# Nanobody mutations against a bacterial putative acyl carrier protein

The target is a putative acyl carrier protein from bacteria.

Target sequence: MEEKLISIFNTVREGSGLGDLTTINDQMDLRKDIGFDSFNLAELTVHVEEEFGVDIFEDGIVNTVGEIKAKLNS

Starting nanobody, numbered sequentially along the chain: QVQLQESGGGLVQAGGSLRLSCAASGSIASARRVTWYRQAPGKQREWVATMFRSGVILYASSVEGRFTLSRDNAKNTVYLQMNSLKPEDTAVYYCNLRTRRGSYWGQGTQVTVSS

Computed backbone of the complex, before any changes:
């Protein structure tokens, strides 16, 4: 799971010209730490749904990597 | 299957307003998300705004503060209120409905903003 998430984050970050992440942790904020704006967040939902079959924002905004993992594990 | 039809486009002067509608032939209450895109001639399709089932809305920075996305589940219709329109908003506007069964697109409605 975590390796696939890093890959997805880097795919989305590449579209905004950001460098690659090598590690993530559950406390990282998607906007502040991962660096996503609203377009990136919308794009993220598409990639996560394609990989895991889950729409992480379907039931409300999530803000952290840990919250994403919780949606994927539920 | 769900059919979508956009309406409300037209010609408007800069600074004006338009309200686009996206009417669905089936219930939109089960949709995972509803998205508006736009495409100007010779350009790639551009994301405009997304509403999730929870009611959370994300807007592109180019339209935030000027456009408002809303829905009426009783009428199975999604609305895009466009205020303070600019010539660069000129495009064909498409709505997209994402459900468990798949993704559905409308035919588009033309918006032209003159200077």
């Amino acid at each position: 799971m975590e390796e696939k998430l890093i890959s997805i984050f880097n795919t989305v970050r590449e579209g905004s010209g950001l460098g690659d992440l090598t590690t993530i942790n559950d406390q990282m904020d998607l906007r502040k730490d991962i660096g996503f704006d609203s377009f990136n967040l919308a794009e993220l939902t598409v990639h996560v749904e394609e990989e895991f079959g889950v729409d992480i924002f379907e039931d409300g905004i999530v803000n952290t990597v840990g919250e994403i993992k919780a949606k994927l594990n539920s | 299957q769900v059919q979508l039809q956009e309406s409300g486009g037209g010609l408007v002067q800069a600074g004006g307003s338009l309200r686009l509608s996206c009417a669905a032939s089936g219930s939109i209450a089960s949709a995972r998300r509803v998205t508006w895109y736009r495409q100007a001639p010779g350009k790639q399709r551009e994301w405009v705004a997304t509403m999730f089932r929870s009611g959370v809305i994300l807007y592109a920075s180019s339209v935030e503060g000027r456009f408002t996305l809303s829905r009426d589940n009783a009428k199975n219709t999604v609305y895009l209120q466009m205020n303070s329109l600019k010539p660069e908003d000129t495009a064909v506007y498409y709505c997209n409905l994402r459900t468990r069964r798949g993704s559905y697109w409308g035919q588009g409605t033309q918006v032209t903003v003159s200077s």

All structures and outcomes here were predicted by computer, and no binding was measured.

## 1. R32Y

R32Y, in the nanobody's CDR1, was predicted to be harmful. Arg32 had formed a salt bridge with Glu49 on a target helix, and the variant could not be docked reliably. Tyrosine has no positive charge to offer that carboxylate, which may explain the loss. The starting design remained the reference, the best design so far.

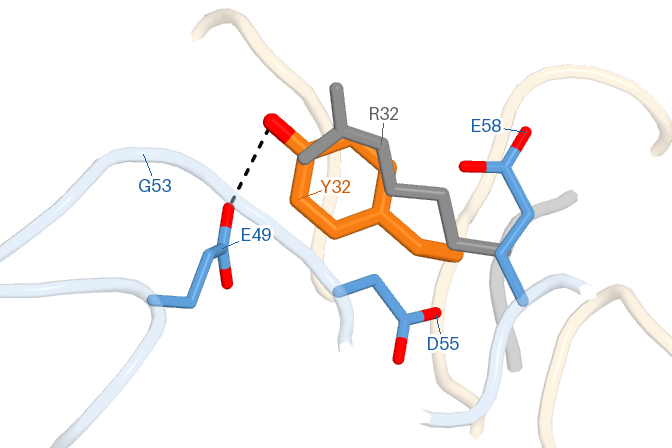
R32Y near target Glu49, Gly53 and Asp55, with the old side chain in gray, the new one in orange and target residues in blue. The close-ups each come from a single predicted structure, whose polar contacts are dashed; a bond that most other predictions lack is treated as absent in the text.

## 2. S54I

With S54I in CDR2, computed binding went down. Ser54 had sat against a target loop, touching Asp59 and hydrogen bonding to the backbone of Glu58 and Gly60. The variant's placement was uncertain, but isoleucine is branched and lacks a hydroxyl, so it probably suited this close polar approach poorly.

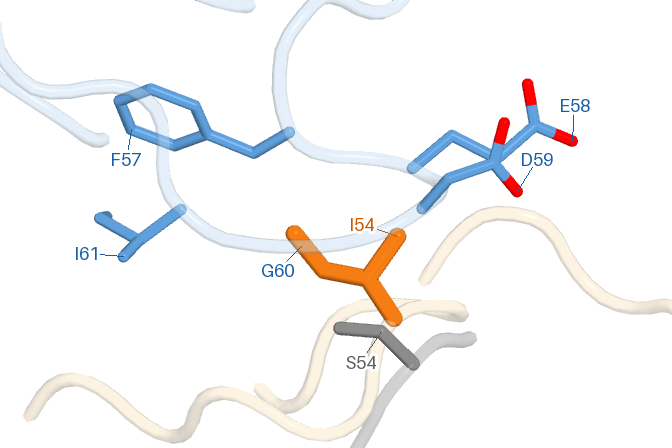
S54I overlaid on the reference pose, beside target Glu58, Asp59 and Gly60.

## 3. R33I and R53N

Together, R33I in CDR1 and R53N in CDR2 lowered computed binding. Arg33 had made salt bridges to the target's Glu49 and Asp55, and Arg53 to its Glu58 and Asp59. Neither replacement is charged, and no convincing complex emerged. The loss could not be assigned to either mutation alone.

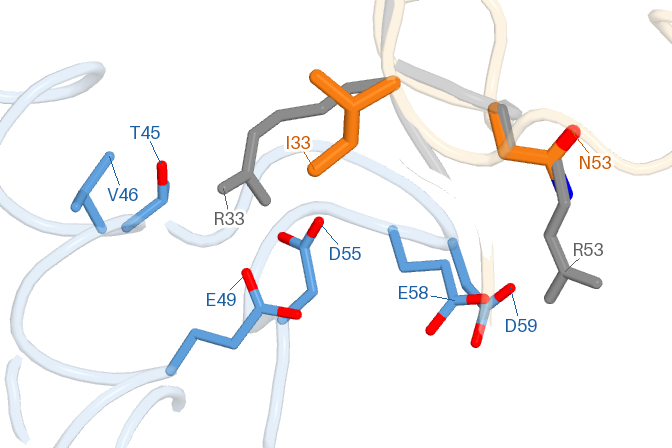
R33I and R53N overlaid on the reference pose, with target Glu49, Asp55, Glu58 and Asp59.

## 4. R53S and R98H

Pairing R53S with R98H, in CDR3, was predicted to be harmful. Serine gave up Arg53's ion pairs with the target's Glu58 and Asp59, while a shorter, mostly neutral histidine replaced the arginine that had paired with target Glu49. The binding mode became unclear, perhaps because too much charge attraction went at once.

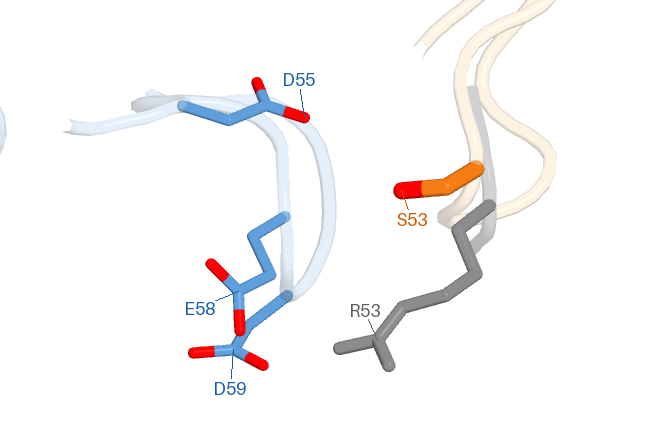
R53S near target Asp55, Glu58 and Asp59.

## 5. S54R

Computed binding fell with S54R. An arginine might seem a good match for the target's Glu58 and Asp59, but the variant found no dependable orientation. Ser54 had been close enough to bond to that loop's backbone, so room may have mattered more than charge.

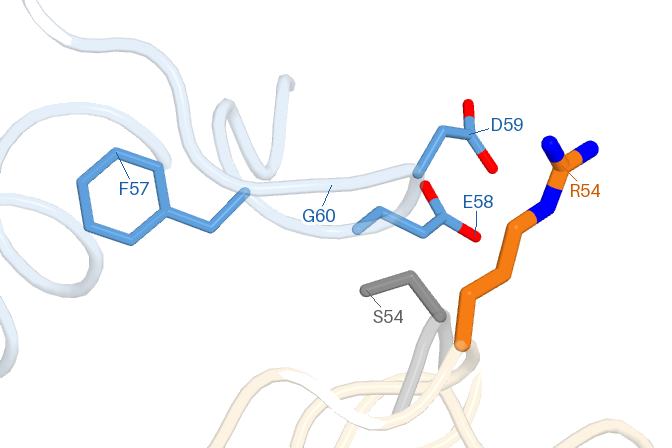
S54R overlaid on the reference pose, next to target Phe57, Glu58, Asp59 and Gly60.

## 6. R53V and L58Q

The CDR2 mutations R53V and L58Q were predicted to hurt binding. Valine could not reproduce Arg53's salt bridges, and glutamine put a polar amide where Leu58 had rested on the target's hydrophobic Leu41, Ala42 and Phe57. Either could have left the complex so poorly defined. The reference was still the starting design.

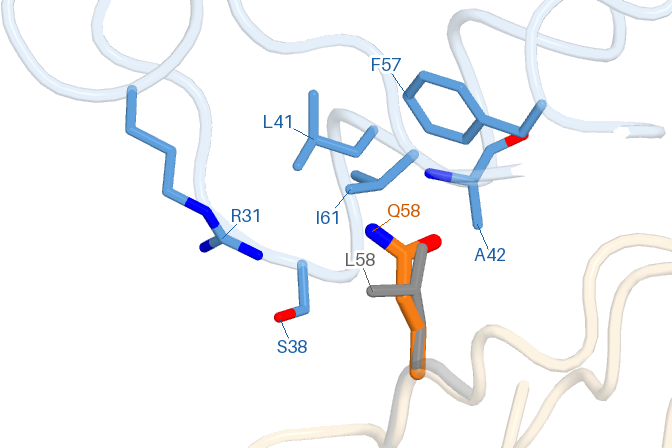
L58Q overlaid on the reference pose, with target Leu41, Ala42 and Phe57.

## 7. F52Y and R98H

With F52Y in CDR2 and R98H in CDR3, computed binding went up sharply. Phe52 had lain against the target's Thr45 and Phe57, and Tyr52 kept that packing while adding a hydrogen bond to Thr45. His98 replaced Arg98's salt bridge to target Glu49 with a hydrogen bond.

Tyrosine plausibly suited a spot offering both an aromatic ring and a hydroxyl partner. Histidine may have eased crowding around Glu49, which the nanobody's Arg32 and Arg33 also engaged. Neither mutation was tested alone, and both entered the new reference.

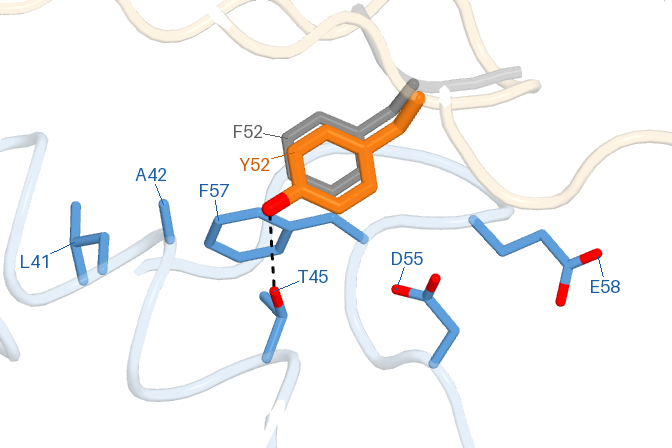
F52Y with target Ala42, Thr45 and Phe57.

## 8. Y52F and L58D

Y52F combined with L58D was predicted to be very harmful. Phenylalanine removed the hydroxyl available to target Thr45, and aspartate brought a charge to where Leu58 had covered the target's Ser38, Leu41 and Ala42. Burying a carboxylate is usually costly, though with no trustworthy structure the two effects could not be separated.

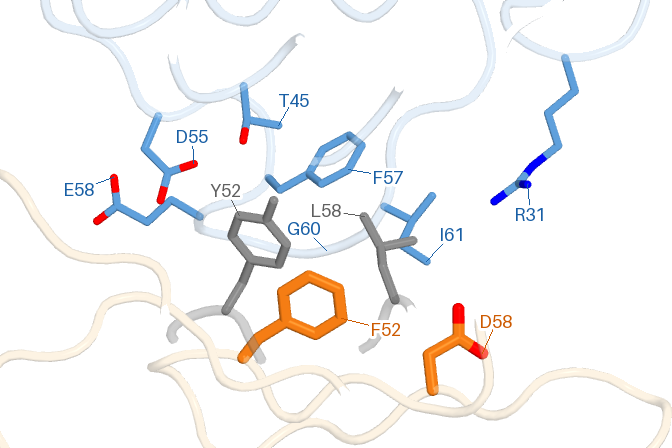
Y52F and L58D with target Arg31, Thr45, Phe57 and Ile61.

## 9. T99D and S103D

Two CDR3 mutations, T99D and S103D, were predicted to be helpful. Neither position touched the target consistently before or after, so the contacts did not explain the gain. An indirect effect on the shape of CDR3 was one possibility. Both aspartates were carried forward in the reference.

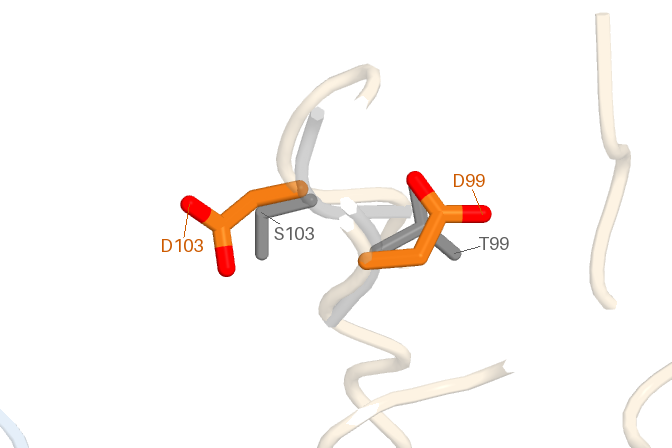
T99D and S103D, with no target residue near enough to be drawn.

## 10. Y52F and S54G

Computed binding dropped steeply with Y52F and S54G. Phe52 still packed against the target's Thr45 and Phe57, and also Ala42, but the hydrogen bond to Thr45 was gone. Ser54 had bonded to the backbone of target Phe57 and rested on Asp59, whereas Gly54 only grazed Phe57 and Glu58.

Farther away, the nanobody's Arg32 lost its bond to the backbone of target Gly53, and His98 stopped packing against Glu49. Removing both hydroxyls seemed to loosen the interface beyond CDR2.

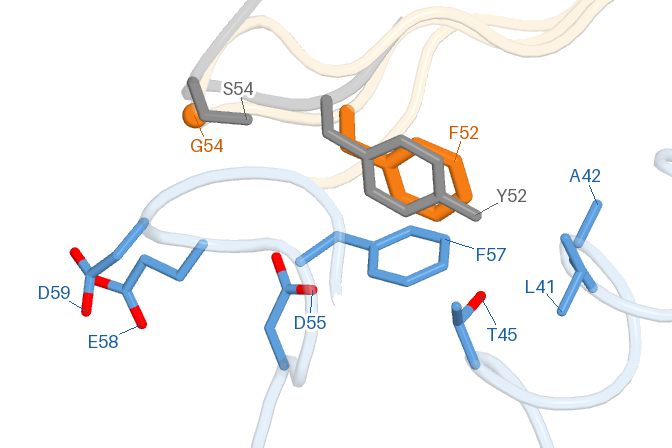
Y52F and S54G with target Thr45, Phe57, Glu58 and Asp59.

## 11. Y52L and S54Y

Introducing Y52L and S54Y sent computed binding far down. Leucine had neither the ring nor the hydroxyl that Tyr52 presented to the target's Thr45 and Phe57. Tyrosine at 54 kept a hydroxyl, but on a ring probably too large for serine's place beside target Asp59. The prediction did not settle on a complex.

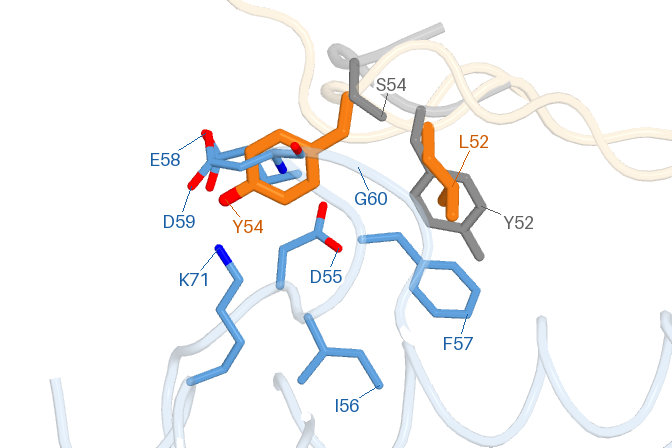
Y52L and S54Y overlaid on the reference pose, near target Phe57, Glu58 and Asp59.

## 12. R32Y and H98R

R32Y with H98R was predicted to do substantial harm. Arg32 had paired with target Glu49 and bonded to the backbone of Gly53, while His98 had packed against Glu49 and hydrogen bonded to it. The variant's orientation was unreliable. Restoring arginine at 98 apparently did not make up for losing it at 32, a loss already unfavorable in variant 1.

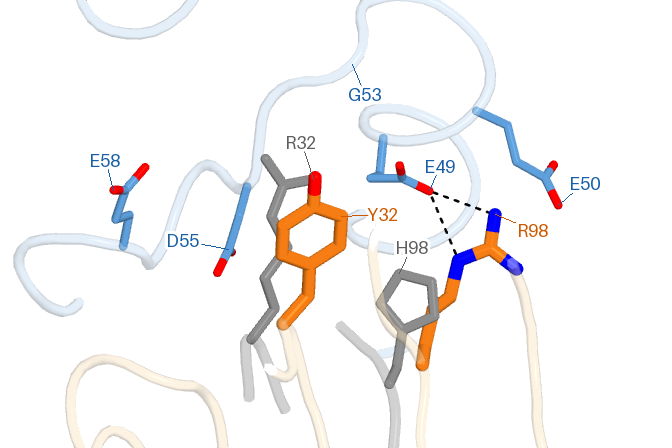
R32Y and H98R around target Glu49, Gly53 and Asp55.

## 13. R33N and L58A

A large fall in computed binding followed R33N and L58A. Asparagine could not maintain Arg33's salt bridge to target Glu49, and alanine was probably too short to cover the target's Ser38, Leu41 and Ala42 as Leu58 had. No clear docking arrangement remained, and either mutation could have been responsible.

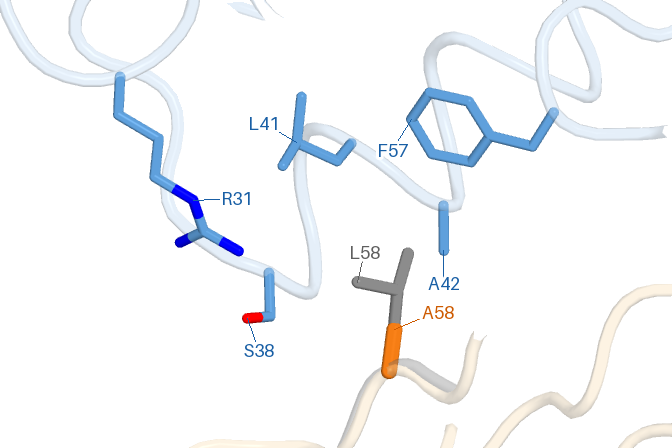
L58A overlaid on the reference pose, with target Ser38, Leu41 and Ala42.

## 14. R32S and R33L

Making R32S and R33L together was predicted to be severely harmful. Both CDR1 arginines had formed salt bridges with target Glu49, and neither serine nor leucine could do so. The nanobody could no longer be placed with any certainty, consistent with this charge pairing acting as an anchor.

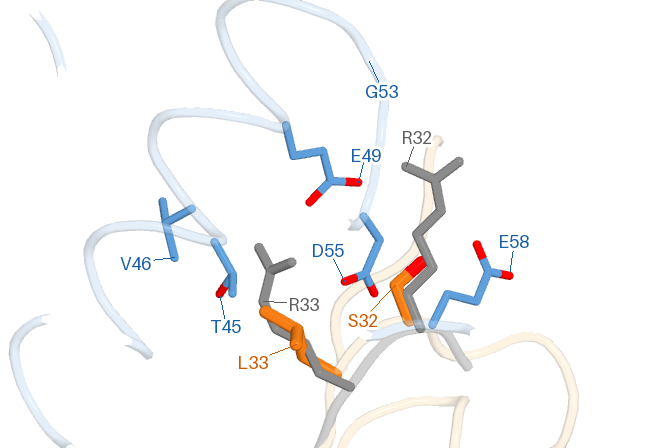
R32S and R33L overlaid on the reference pose, near target Val46, Glu49 and Gly53.

## 15. R53S

With R53S alone, computed binding went up. Arg53 had packed against target Glu58 and formed a salt bridge with it, whereas Ser53 only brushed Asp55 and Glu58, so no new contact explained the gain. An exposed salt bridge can contribute little once the costs of shedding water and immobilizing a long side chain are paid.

This variant became the reference. R53S and R98H had been unfavorable together in variant 4, so their value apparently depended on the background, which now included Tyr52, Asp99 and Asp103.

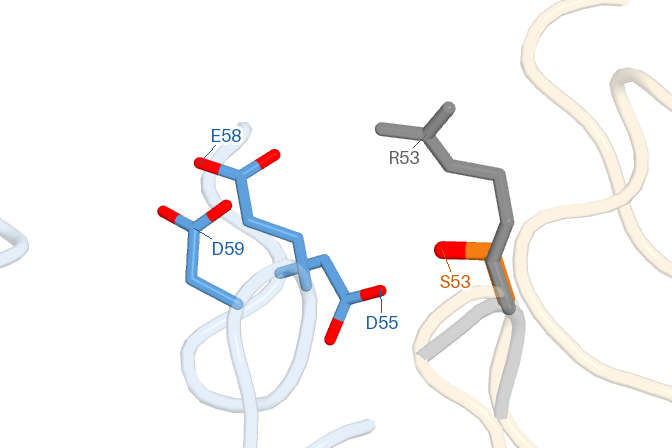
R53S beside target Asp55, Glu58 and Asp59.

## 16. S54F

S54F was predicted to be highly damaging. Ser54 had bonded to the backbone of target Phe57 while nestling against Glu58 and Asp59, and phenylalanine yielded no credible complex. As with isoleucine and arginine, the likely trouble was bulk next to the target loop.

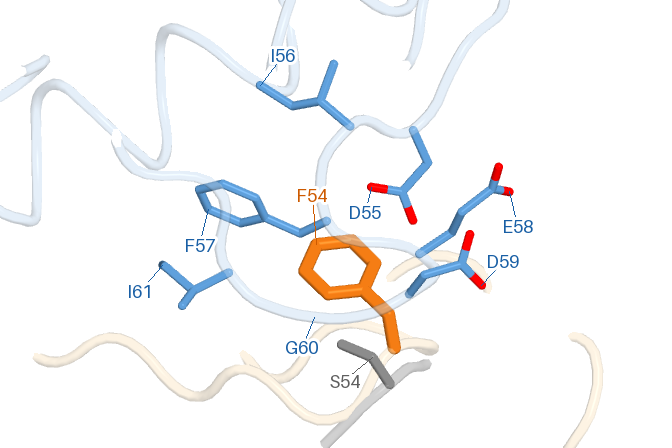
S54F overlaid on the reference pose, with target Phe57, Glu58 and Asp59.

## 17. L58Y

Computed binding went down heavily with L58Y. Leu58 had fitted against Ser38, Leu41 and Ala42 on the target helix, and with tyrosine the binding geometry was unresolved. A larger, rigid ring with a polar tip probably could not match leucine's fit.

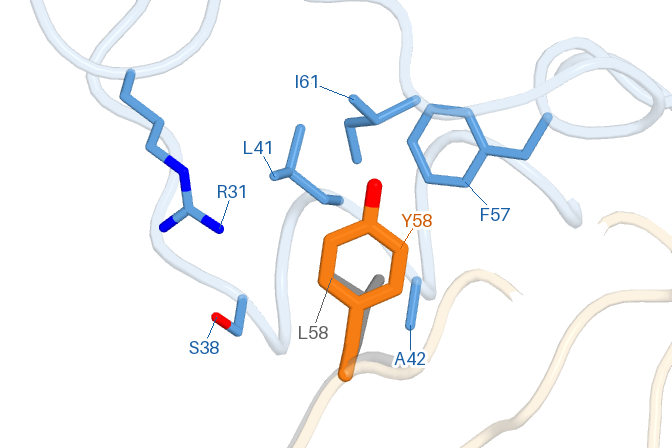
L58Y overlaid on the reference pose, with target Ser38, Leu41 and Ala42.

## 18. V56L and L58M

The CDR2 pair V56L and L58M was predicted to be strongly harmful. Val56 had rested on the target's Gly60 and Ile61, and Leu58 on its helix. Both replacements were hydrophobic, yet the variant could not be positioned reliably. Shape seemed to matter at one or both sites, and the reference was unchanged.

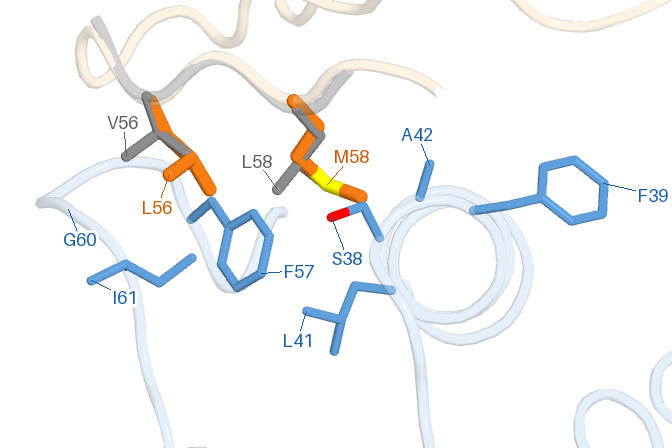
V56L and L58M overlaid on the reference pose, near target Leu41, Ala42, Gly60 and Ile61.

## What the predictions favor for this target

The best design was variant 15, carrying F52Y, R53S, R98H, T99D and S103D. Its computed binding was far above that of the starting design, and its interface was predicted with confidence.

Final sequence: QVQLQESGGGLVQAGGSLRLSCAASGSIASARRVTWYRQAPGKQREWVATMYSSGVILYASSVEGRFTLSRDNAKNTVYLQMNSLKPEDTAVYYCNLHDRRGDYWGQGTQVTVSS

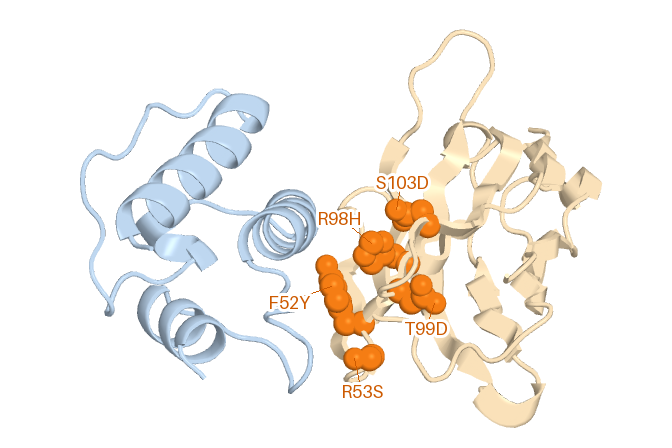
The final complex, with the target in pale blue, the nanobody in pale orange and the side chains changed from the start as orange spheres.

The predictions favored surrounding the target's Glu49 with salt bridges from the nanobody's Arg32 and Arg33 and a hydrogen bond from His98. Tyr52 supplied a ring for target Phe57 and a hydrogen bond to Thr45, although its benefit was never separated from that of His98.

Hydrophobic contact came from the nanobody's Leu58 on target Ser38, Leu41 and Ala42, and from Val56 on Gly60 and Ile61. Framework Trp47, never mutated, covered target Ser38, Phe39 and Ala42. Beside the target's acidic loop, the predictions preferred a small polar serine at nanobody position 54 and, in the final background, serine over arginine at 53. Aspartates at 99 and 103 helped as a pair without steady target contact.

The changes to avoid, by these predictions, were removing the CDR1 arginines, putting bulk at 54, and replacing Tyr52 or Leu58, though much of that evidence came from paired mutations. Acidic as this surface is, the models did not reward positive charge everywhere, and favored a close fit of each side chain to its site.